Designing a minibinder for an archaeal S30EA ribosomal protein

This site on an archaeal sigma 54 modulation protein / S30EA ribosomal protein poses a mixed chemical problem. It combines a strand, whose backbone offers hydrogen bonds, with a loop and helix where charged glutamates lie near greasy side chains. A binder has to cover this surface without leaving polar groups stranded away from water.

Target sequence: MNVELVKFPEFDEVDEKLFESALSHFFKKVGEDAKLHLDLKQYKKGGLRIQHEVHGTLSIRGKKFFASNEDWILINTLQSVLDKLAKEVKKADSKKD

Starting binder, 63 residues: SNKAPIIYELDGREIRIIPPIENEEELREMERRARRLALRRNGSDDVEIIPLPDGDVEIRLIQ

Predicted starting complex, target first:
Amino acid sequence: MNVELVKFPEFDEVDEKLFESALSHFFKKVGEDAKLHLDLKQYKKGGLRIQHEVHGTLSIRGKKFFASNEDWILINTLQSVLDKLAKEVKKADSKKD
Amino acid sequence: SNKAPIIYELDGREIRIIPPIENEEELREMERRARRLALRRNGSDDVEIIPLPDGDVEIRLIQ
């Protein structure tokens, strides 16, 4: 099992395609032997707008990485968390010993 | 707890969508959601509902 989405609402067709592309790009960057867990919390702030808080946990090669982000647009929030996780993995891979 | 994850495969990876389910109506909504996803991805609203221990179910897309 490689990807788990917790408490995510249904994506519309456009966001579903963006999600698929984001995952494909992400796993090409970090590696295929990765497990990704994404948890969503939604907050109603300032009237009708919903703020999305996404928490990501990545398990790869015996290590765990964490990232989170908040934004008004779910797919943008998700993409930012993936980008942060990929940067953390790249930083860790650049270290020797 | 009662969980009904939707399970499908994307690029050789298993995707699990896990909602909190508190009642029968939310379970039926997850089944409807899974069928919509199956129709979009596979051209057919076919899913398999698999009973699990503790009264949980899995909703797998048929590909």

The binder's second strand pairs with the target from V3 to K7, while its helix faces target E10, E13 and E20. All structures and effects here are computed, not measured. Each variant mutates the best design so far and is compared with it.

What does P to A at position 5 do? This proline in the binder's first strand has no steady contact with the target.

Result: Computed binding holds level, and the mutation is not kept. Alanine makes no steady contact either.

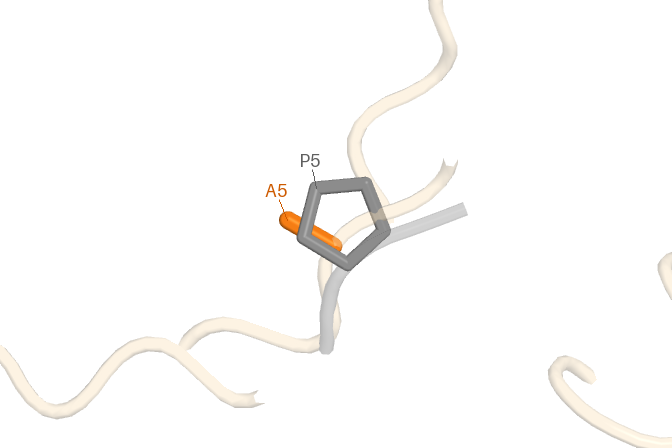
P to A at position 5, with no target residue near enough to draw; close-ups show old side chains in gray, new ones in orange and target residues in blue. Here and below, any dashes link polar atoms that lie close in one sampled model; the description keeps to bonds found in a majority of the models.

What about R to I at position 33 with R to M at position 36? On the binder's helix, R33 hydrogen-bonds to the backbone of target F8 and P9 and rests against P9 and E10. R36 forms a salt bridge with that same E10.

Result: Computed binding goes down sharply, with no reliable placement on the target. Nonpolar side chains cannot supply those hydrogen bonds or that charge, a likely cost, though neither mutation is tested alone.

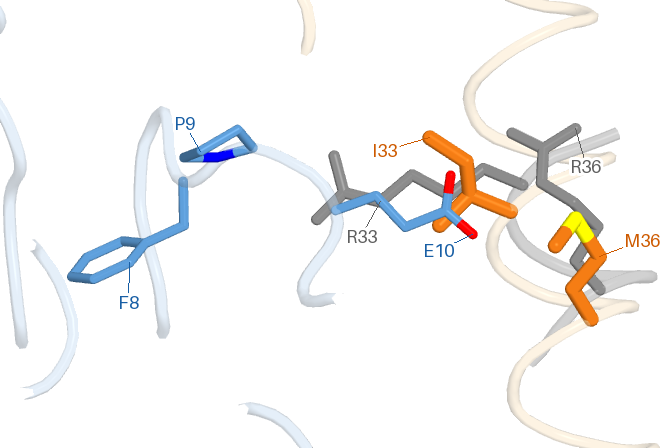
R to I at position 33 and R to M at position 36, overlaid on the earlier pose beside target F8, P9 and E10.

How does I to N at position 17 fare with R to Y at position 33? Binder I17, in the second strand, only grazes target L5, while R33 holds the target's loop backbone.

Result: The pair sends computed binding far down and leaves the pose uncertain. Tyrosine may be unable to copy arginine's hydrogen bonds, but asparagine, a poor strand former, could also be responsible.

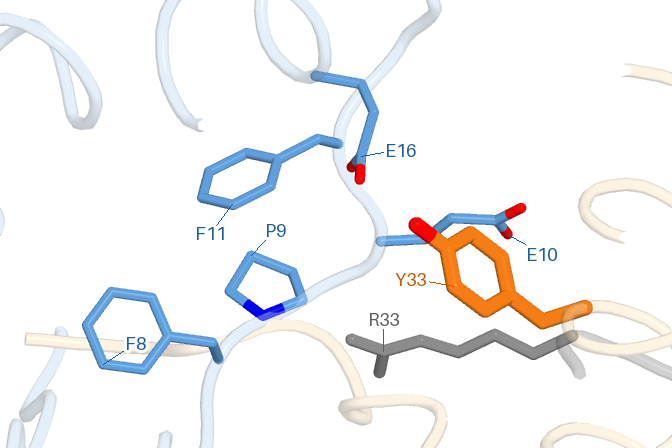
R to Y at position 33, overlaid on the earlier pose near target F8, P9, E10 and F11.

What happens with G to M at position 12? This glycine sits in the loop leading into the binder's second strand and just brushes target N2.

Result: Computed binding goes down steeply, and no dependable pose emerges. So faint a contact does not explain the loss. Glycine allows backbone angles that other residues resist, and the turn may need them.

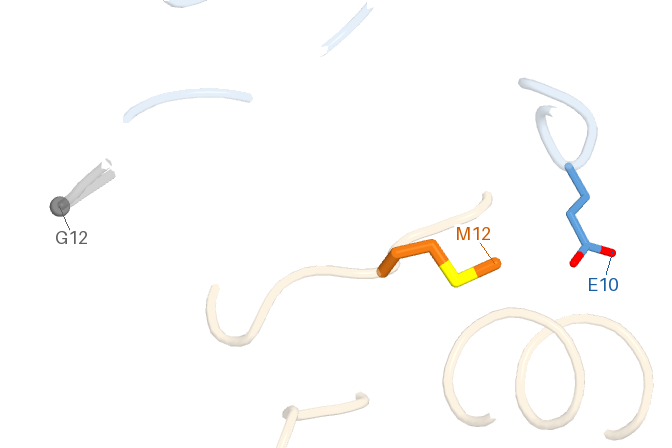
G to M at position 12, overlaid on the earlier pose with target E10.

What comes of L to V at position 10 with R to I at position 13? Binder L10, in the first strand, lies against target E20, and R13, in the second, against target N2 and F27.

Result: Computed binding goes up, and both mutations are carried forward. V10 still touches target E20, while I13 nestles among target M1, V3, L23 and F27. Binder I15 shifts from target V3 to L5 and L23, and binder R41 gains a salt bridge with target E16. Isoleucine plausibly suits this oily patch better than a charged arginine, although the credit belongs to the pair.

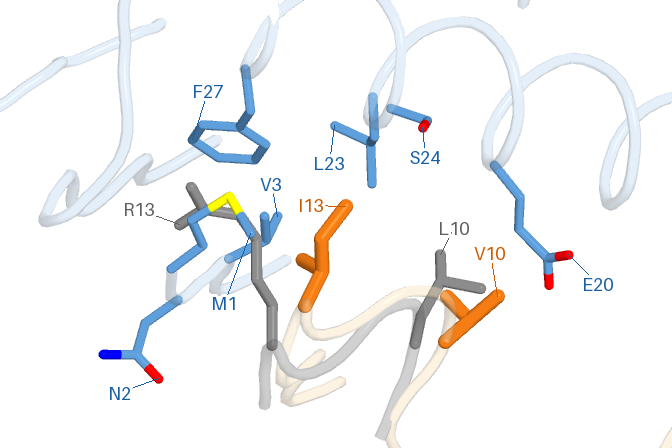
L to V at position 10 and R to I at position 13, with target M1, V3, E20, L23 and F27.

What is the effect of I to V at position 18? Binder I18, in the second strand, touches target E4, L5 and V6 and makes backbone hydrogen bonds with L5 and K7.

Result: Computed binding goes down, so isoleucine stays. Valine loses the packing on target L5 and the hydrogen bond to K7, and binder I15 also loses touch with L5. The strand pairing seems to loosen in this particular design.

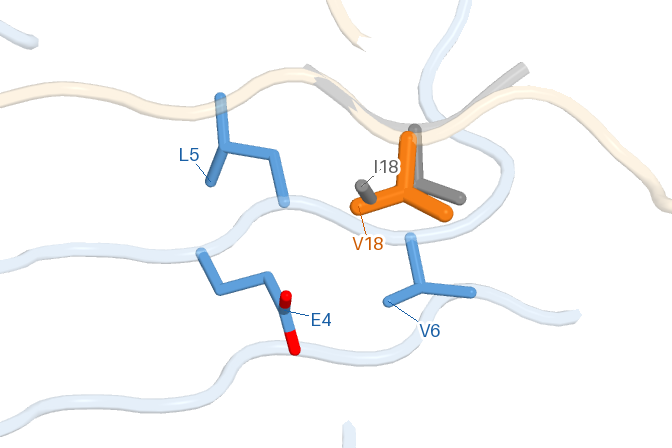
I to V at position 18, beside target E4, L5 and V6.

What follows from R to Y at both positions 40 and 41? On the binder's helix, R40 forms salt bridges with target E10 and E16 and touches E13. R41 pairs with target E16 and E20.

Result: Down goes computed binding, and the arginines remain. Y40 rests on target E13 and E16, and Y41 and binder Y8 hydrogen-bond to E16. The salt bridges from both positions are gone, however, and binder D11 now sits against the like charge of target E20. Neutral rings appear to be a poor trade on so acidic a surface.

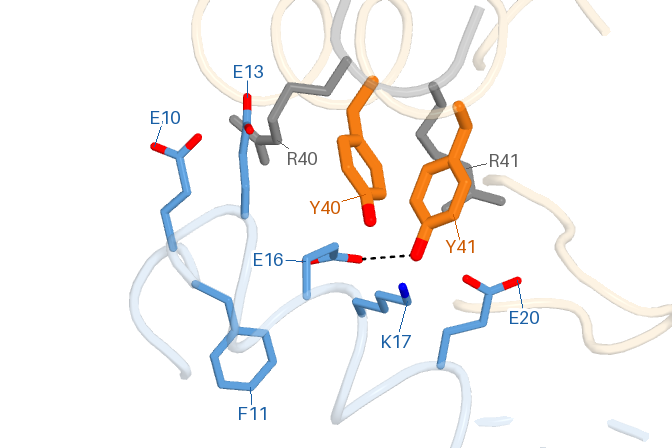
R to Y at positions 40 and 41, facing target E10, E13, E16 and E20.

How does the design respond to P to Q at position 19? This proline in the binder's second strand makes no lasting target contact.

Result: Computed binding goes up, and Q19 joins the best design so far. Glutamine lies against target K7 and hydrogen-bonds to the backbone of target F8. That added link probably outweighs the packing that binder I15 and I18 lose on target L5.

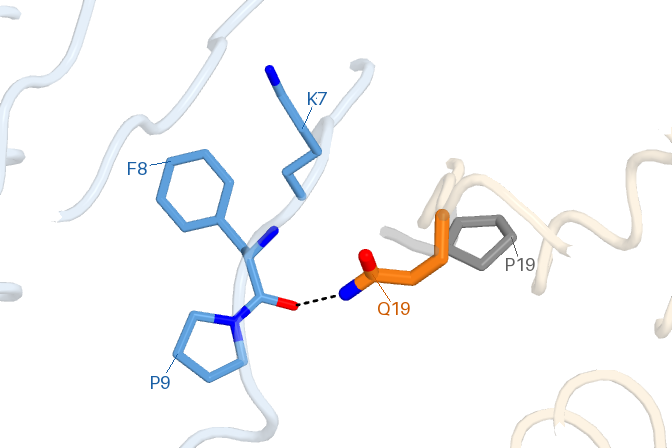
P to Q at position 19, beside target K7, F8 and P9.

What about I to L at position 18 with R to N at position 33? Binder I18 touches target E4 and V6 within the paired strands. R33 bonds to the backbone of target F8 and P9 and touches E10.

Result: This variant takes computed binding far down, with no trustworthy pose. Asparagine may be too short to reach the loop, and leucine favors strands less than isoleucine does. Either could contribute.

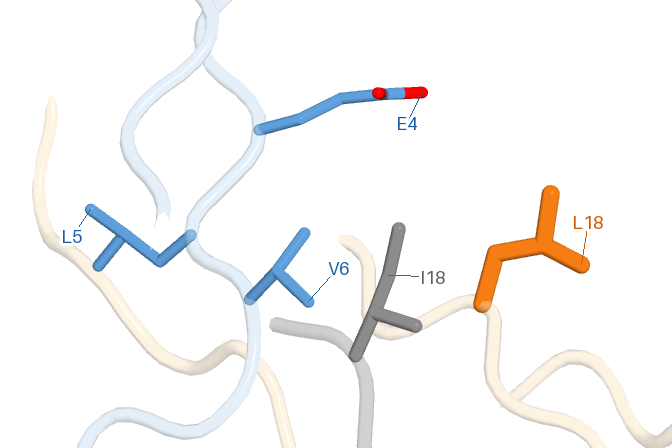
I to L at position 18, overlaid on the earlier pose beside target E4, L5 and V6.

What does I to V at position 18 do with Q19 next door? The isoleucine contacts target E4 and V6, and its backbone bonds to L5 and K7.

Result: Computed binding is about the same, and I18 stays. This time valine preserves all those contacts, and binder R16 gains a salt bridge with target E4. Valine's cost seems to depend on its surroundings, perhaps because Q19 steadies this end of the strand.

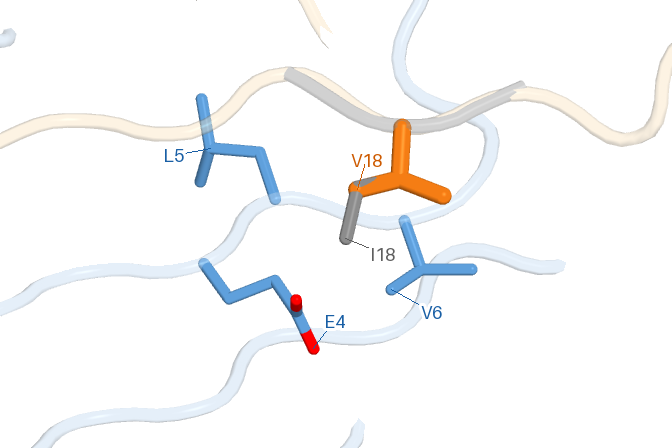
I to V at position 18, with target E4, L5 and V6.

And I to V at position 15? This residue in the binder's second strand leans on target L23.

Result: There is little change in computed binding, and the mutation is set aside. Valine touches target F19 instead. Elsewhere, gains such as a hydrogen bond from binder D11 to target S24 come with losses such as the salt bridge from binder R40 to target E16. These may cancel out.

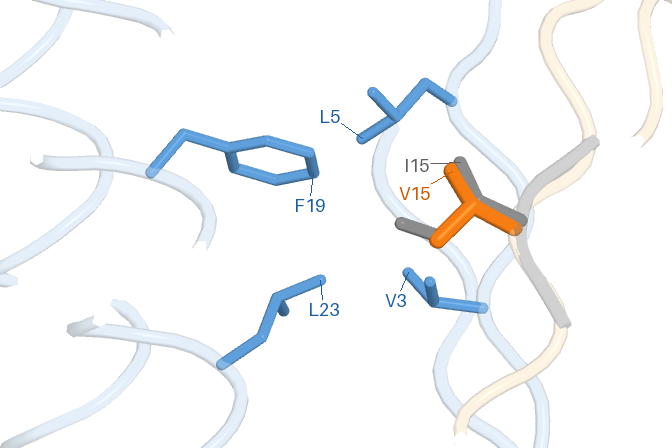
I to V at position 15, near target V3, L5, F19 and L23.

What happens when G to M at position 12 accompanies I to L at position 18? Binder G12 now skims target M1, while I18 lies along the target's strand at E4 and V6.

Result: Computed binding goes down heavily, and the binder finds no convincing position. Methionine at position 12 had this effect by itself earlier, so the variant says little about leucine.

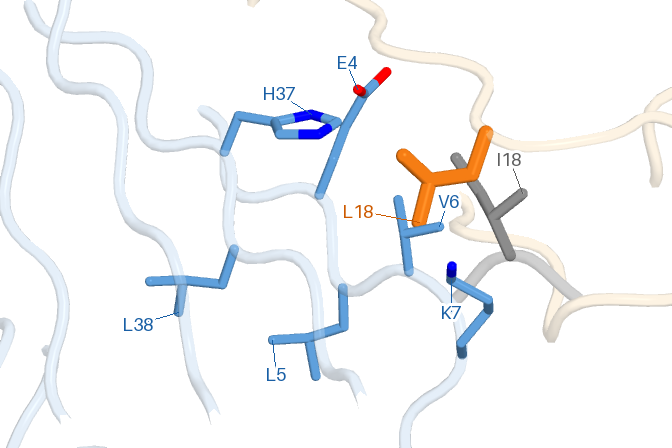
I to L at position 18, overlaid on the earlier pose near target E4, L5, V6 and K7.

How do R to D at position 33 and R to E at position 40 fare? Binder R33 holds the backbone of target F8 and P9 and touches E10, and R40 forms salt bridges with target E10 and E16.

Result: Computed binding goes far down, leaving the pose unresolved. Both mutations bring negative charge to a glutamate-rich surface, so repulsion and lost polar bonds are likely causes.

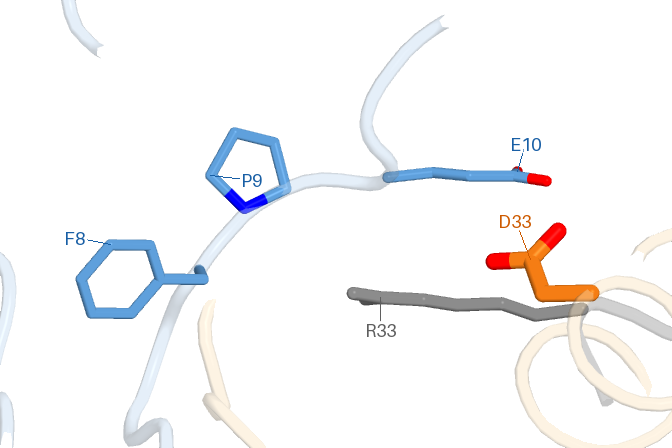
R to D at position 33, overlaid on the earlier pose beside target F8, P9 and E10.

What comes of G to L at position 12? The binder's loop glycine makes only glancing contact with target M1.

Result: Again computed binding goes down sharply, without a credible pose. Leucine behaves like methionine, which fits a turn that needs glycine's flexibility or small size.

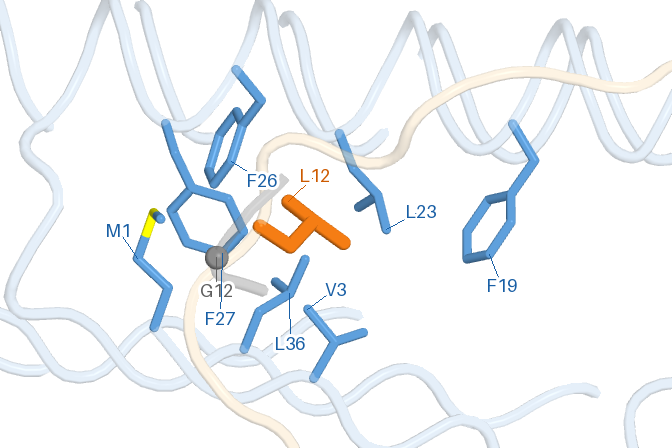
G to L at position 12, overlaid on the earlier pose near target M1, V3, L23 and F27.

What about V to H at position 10 with G to S at position 12? Binder V10 rests on target E20, and G12 lightly meets target M1.

Result: The pair drives computed binding far down, and the placement is unreliable. Even a small serine may upset the turn, though histidine's share cannot be separated.

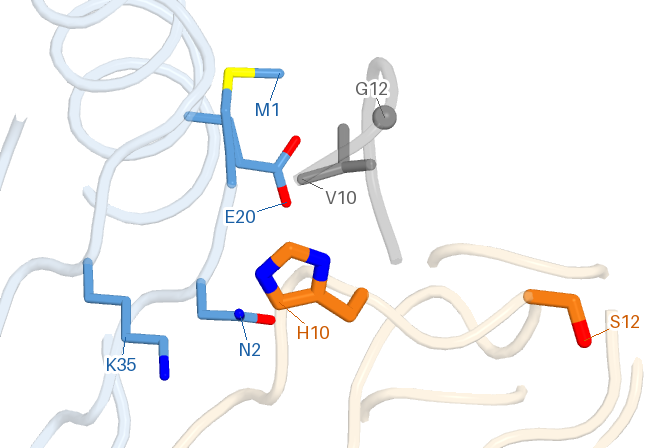
V to H at position 10 and G to S at position 12, overlaid on the earlier pose near target M1, N2 and E20.

What is the effect of V to N at position 10 with I to V at position 18? Binder V10 contacts target E20, and I18 contacts target E4 and V6.

Result: Computed binding hardly moves, and neither mutation is adopted. N10 still touches target E20, and V18 keeps target E4 and the backbone bonds but loses V6. Binder D11 and R16 gain polar links to target S24 and E4, respectively. Position 10 apparently need not be hydrophobic.

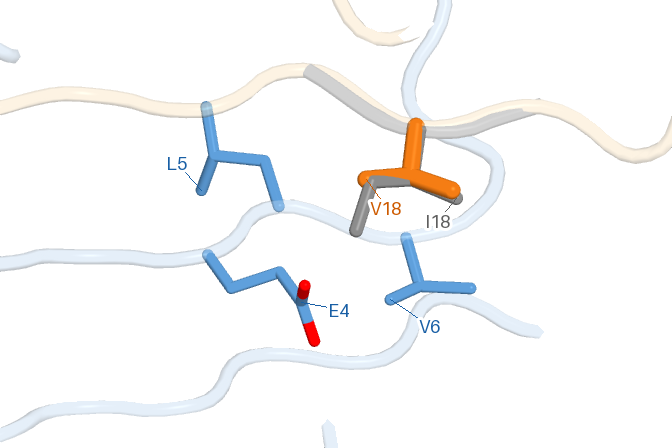
I to V at position 18, alongside target E4, L5 and V6.

What does P to A at position 5 do in a binder carrying V10, I13 and Q19? The proline still has no steady target contact.

Result: Computed binding goes up, and the mutation is kept. Alanine stays clear of the target, and the only contact gained is binder R40 against target E13. The contacts do not explain why a previously neutral mutation now helps.

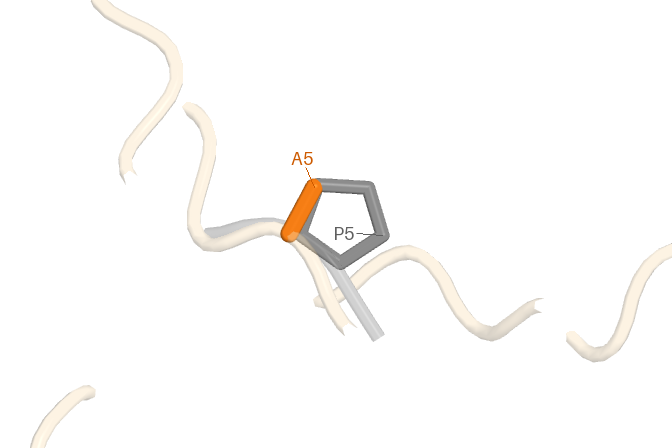
P to A at position 5, with no target residue near enough to draw.

That variant is the best overall. It carries A5, V10, I13 and Q19, has a confidently predicted interface, and its computed binding is far above that of the start.

Final binder: SNKAAIIYEVDGIEIRIIQPIENEEELREMERRARRLALRRNGSDDVEIIPLPDGDVEIRLIQ

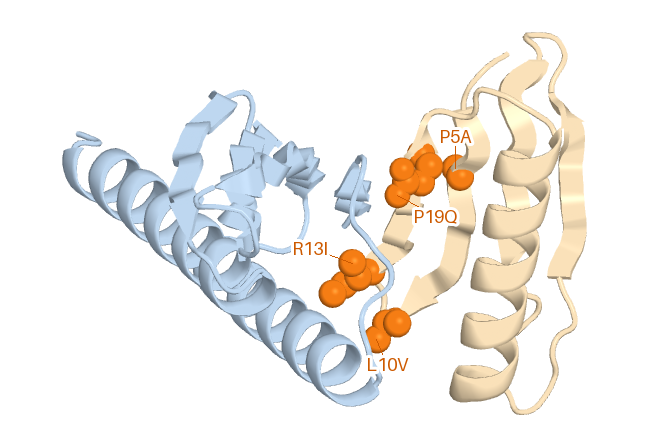
The final complex, with the target in pale blue, the binder in pale orange and side chains that differ from the start as orange spheres.

The predictions favor a binder that pairs its backbone with the target's strand through positions 14, 16 and 18. Beside that pairing, they favor a hydrophobic side chain at binder position 13 for target M1, V3, L23 and F27, and isoleucine or valine at position 15. Isoleucine is the safer choice at position 18, where valine is only sometimes tolerated. Glutamine at position 19 reaches the backbone of target F8, and position 10 accepts some variety.

On the binder's helix, the predictions favor arginine at position 33 for the target's loop backbone, and at positions 36, 40 and 41 for target E10, E16 and E20, although these were only ever changed in paired mutations. They argue against swapping those arginines for neutral or acidic residues, and against replacing the glycine at position 12, which appears to matter despite hardly meeting the target.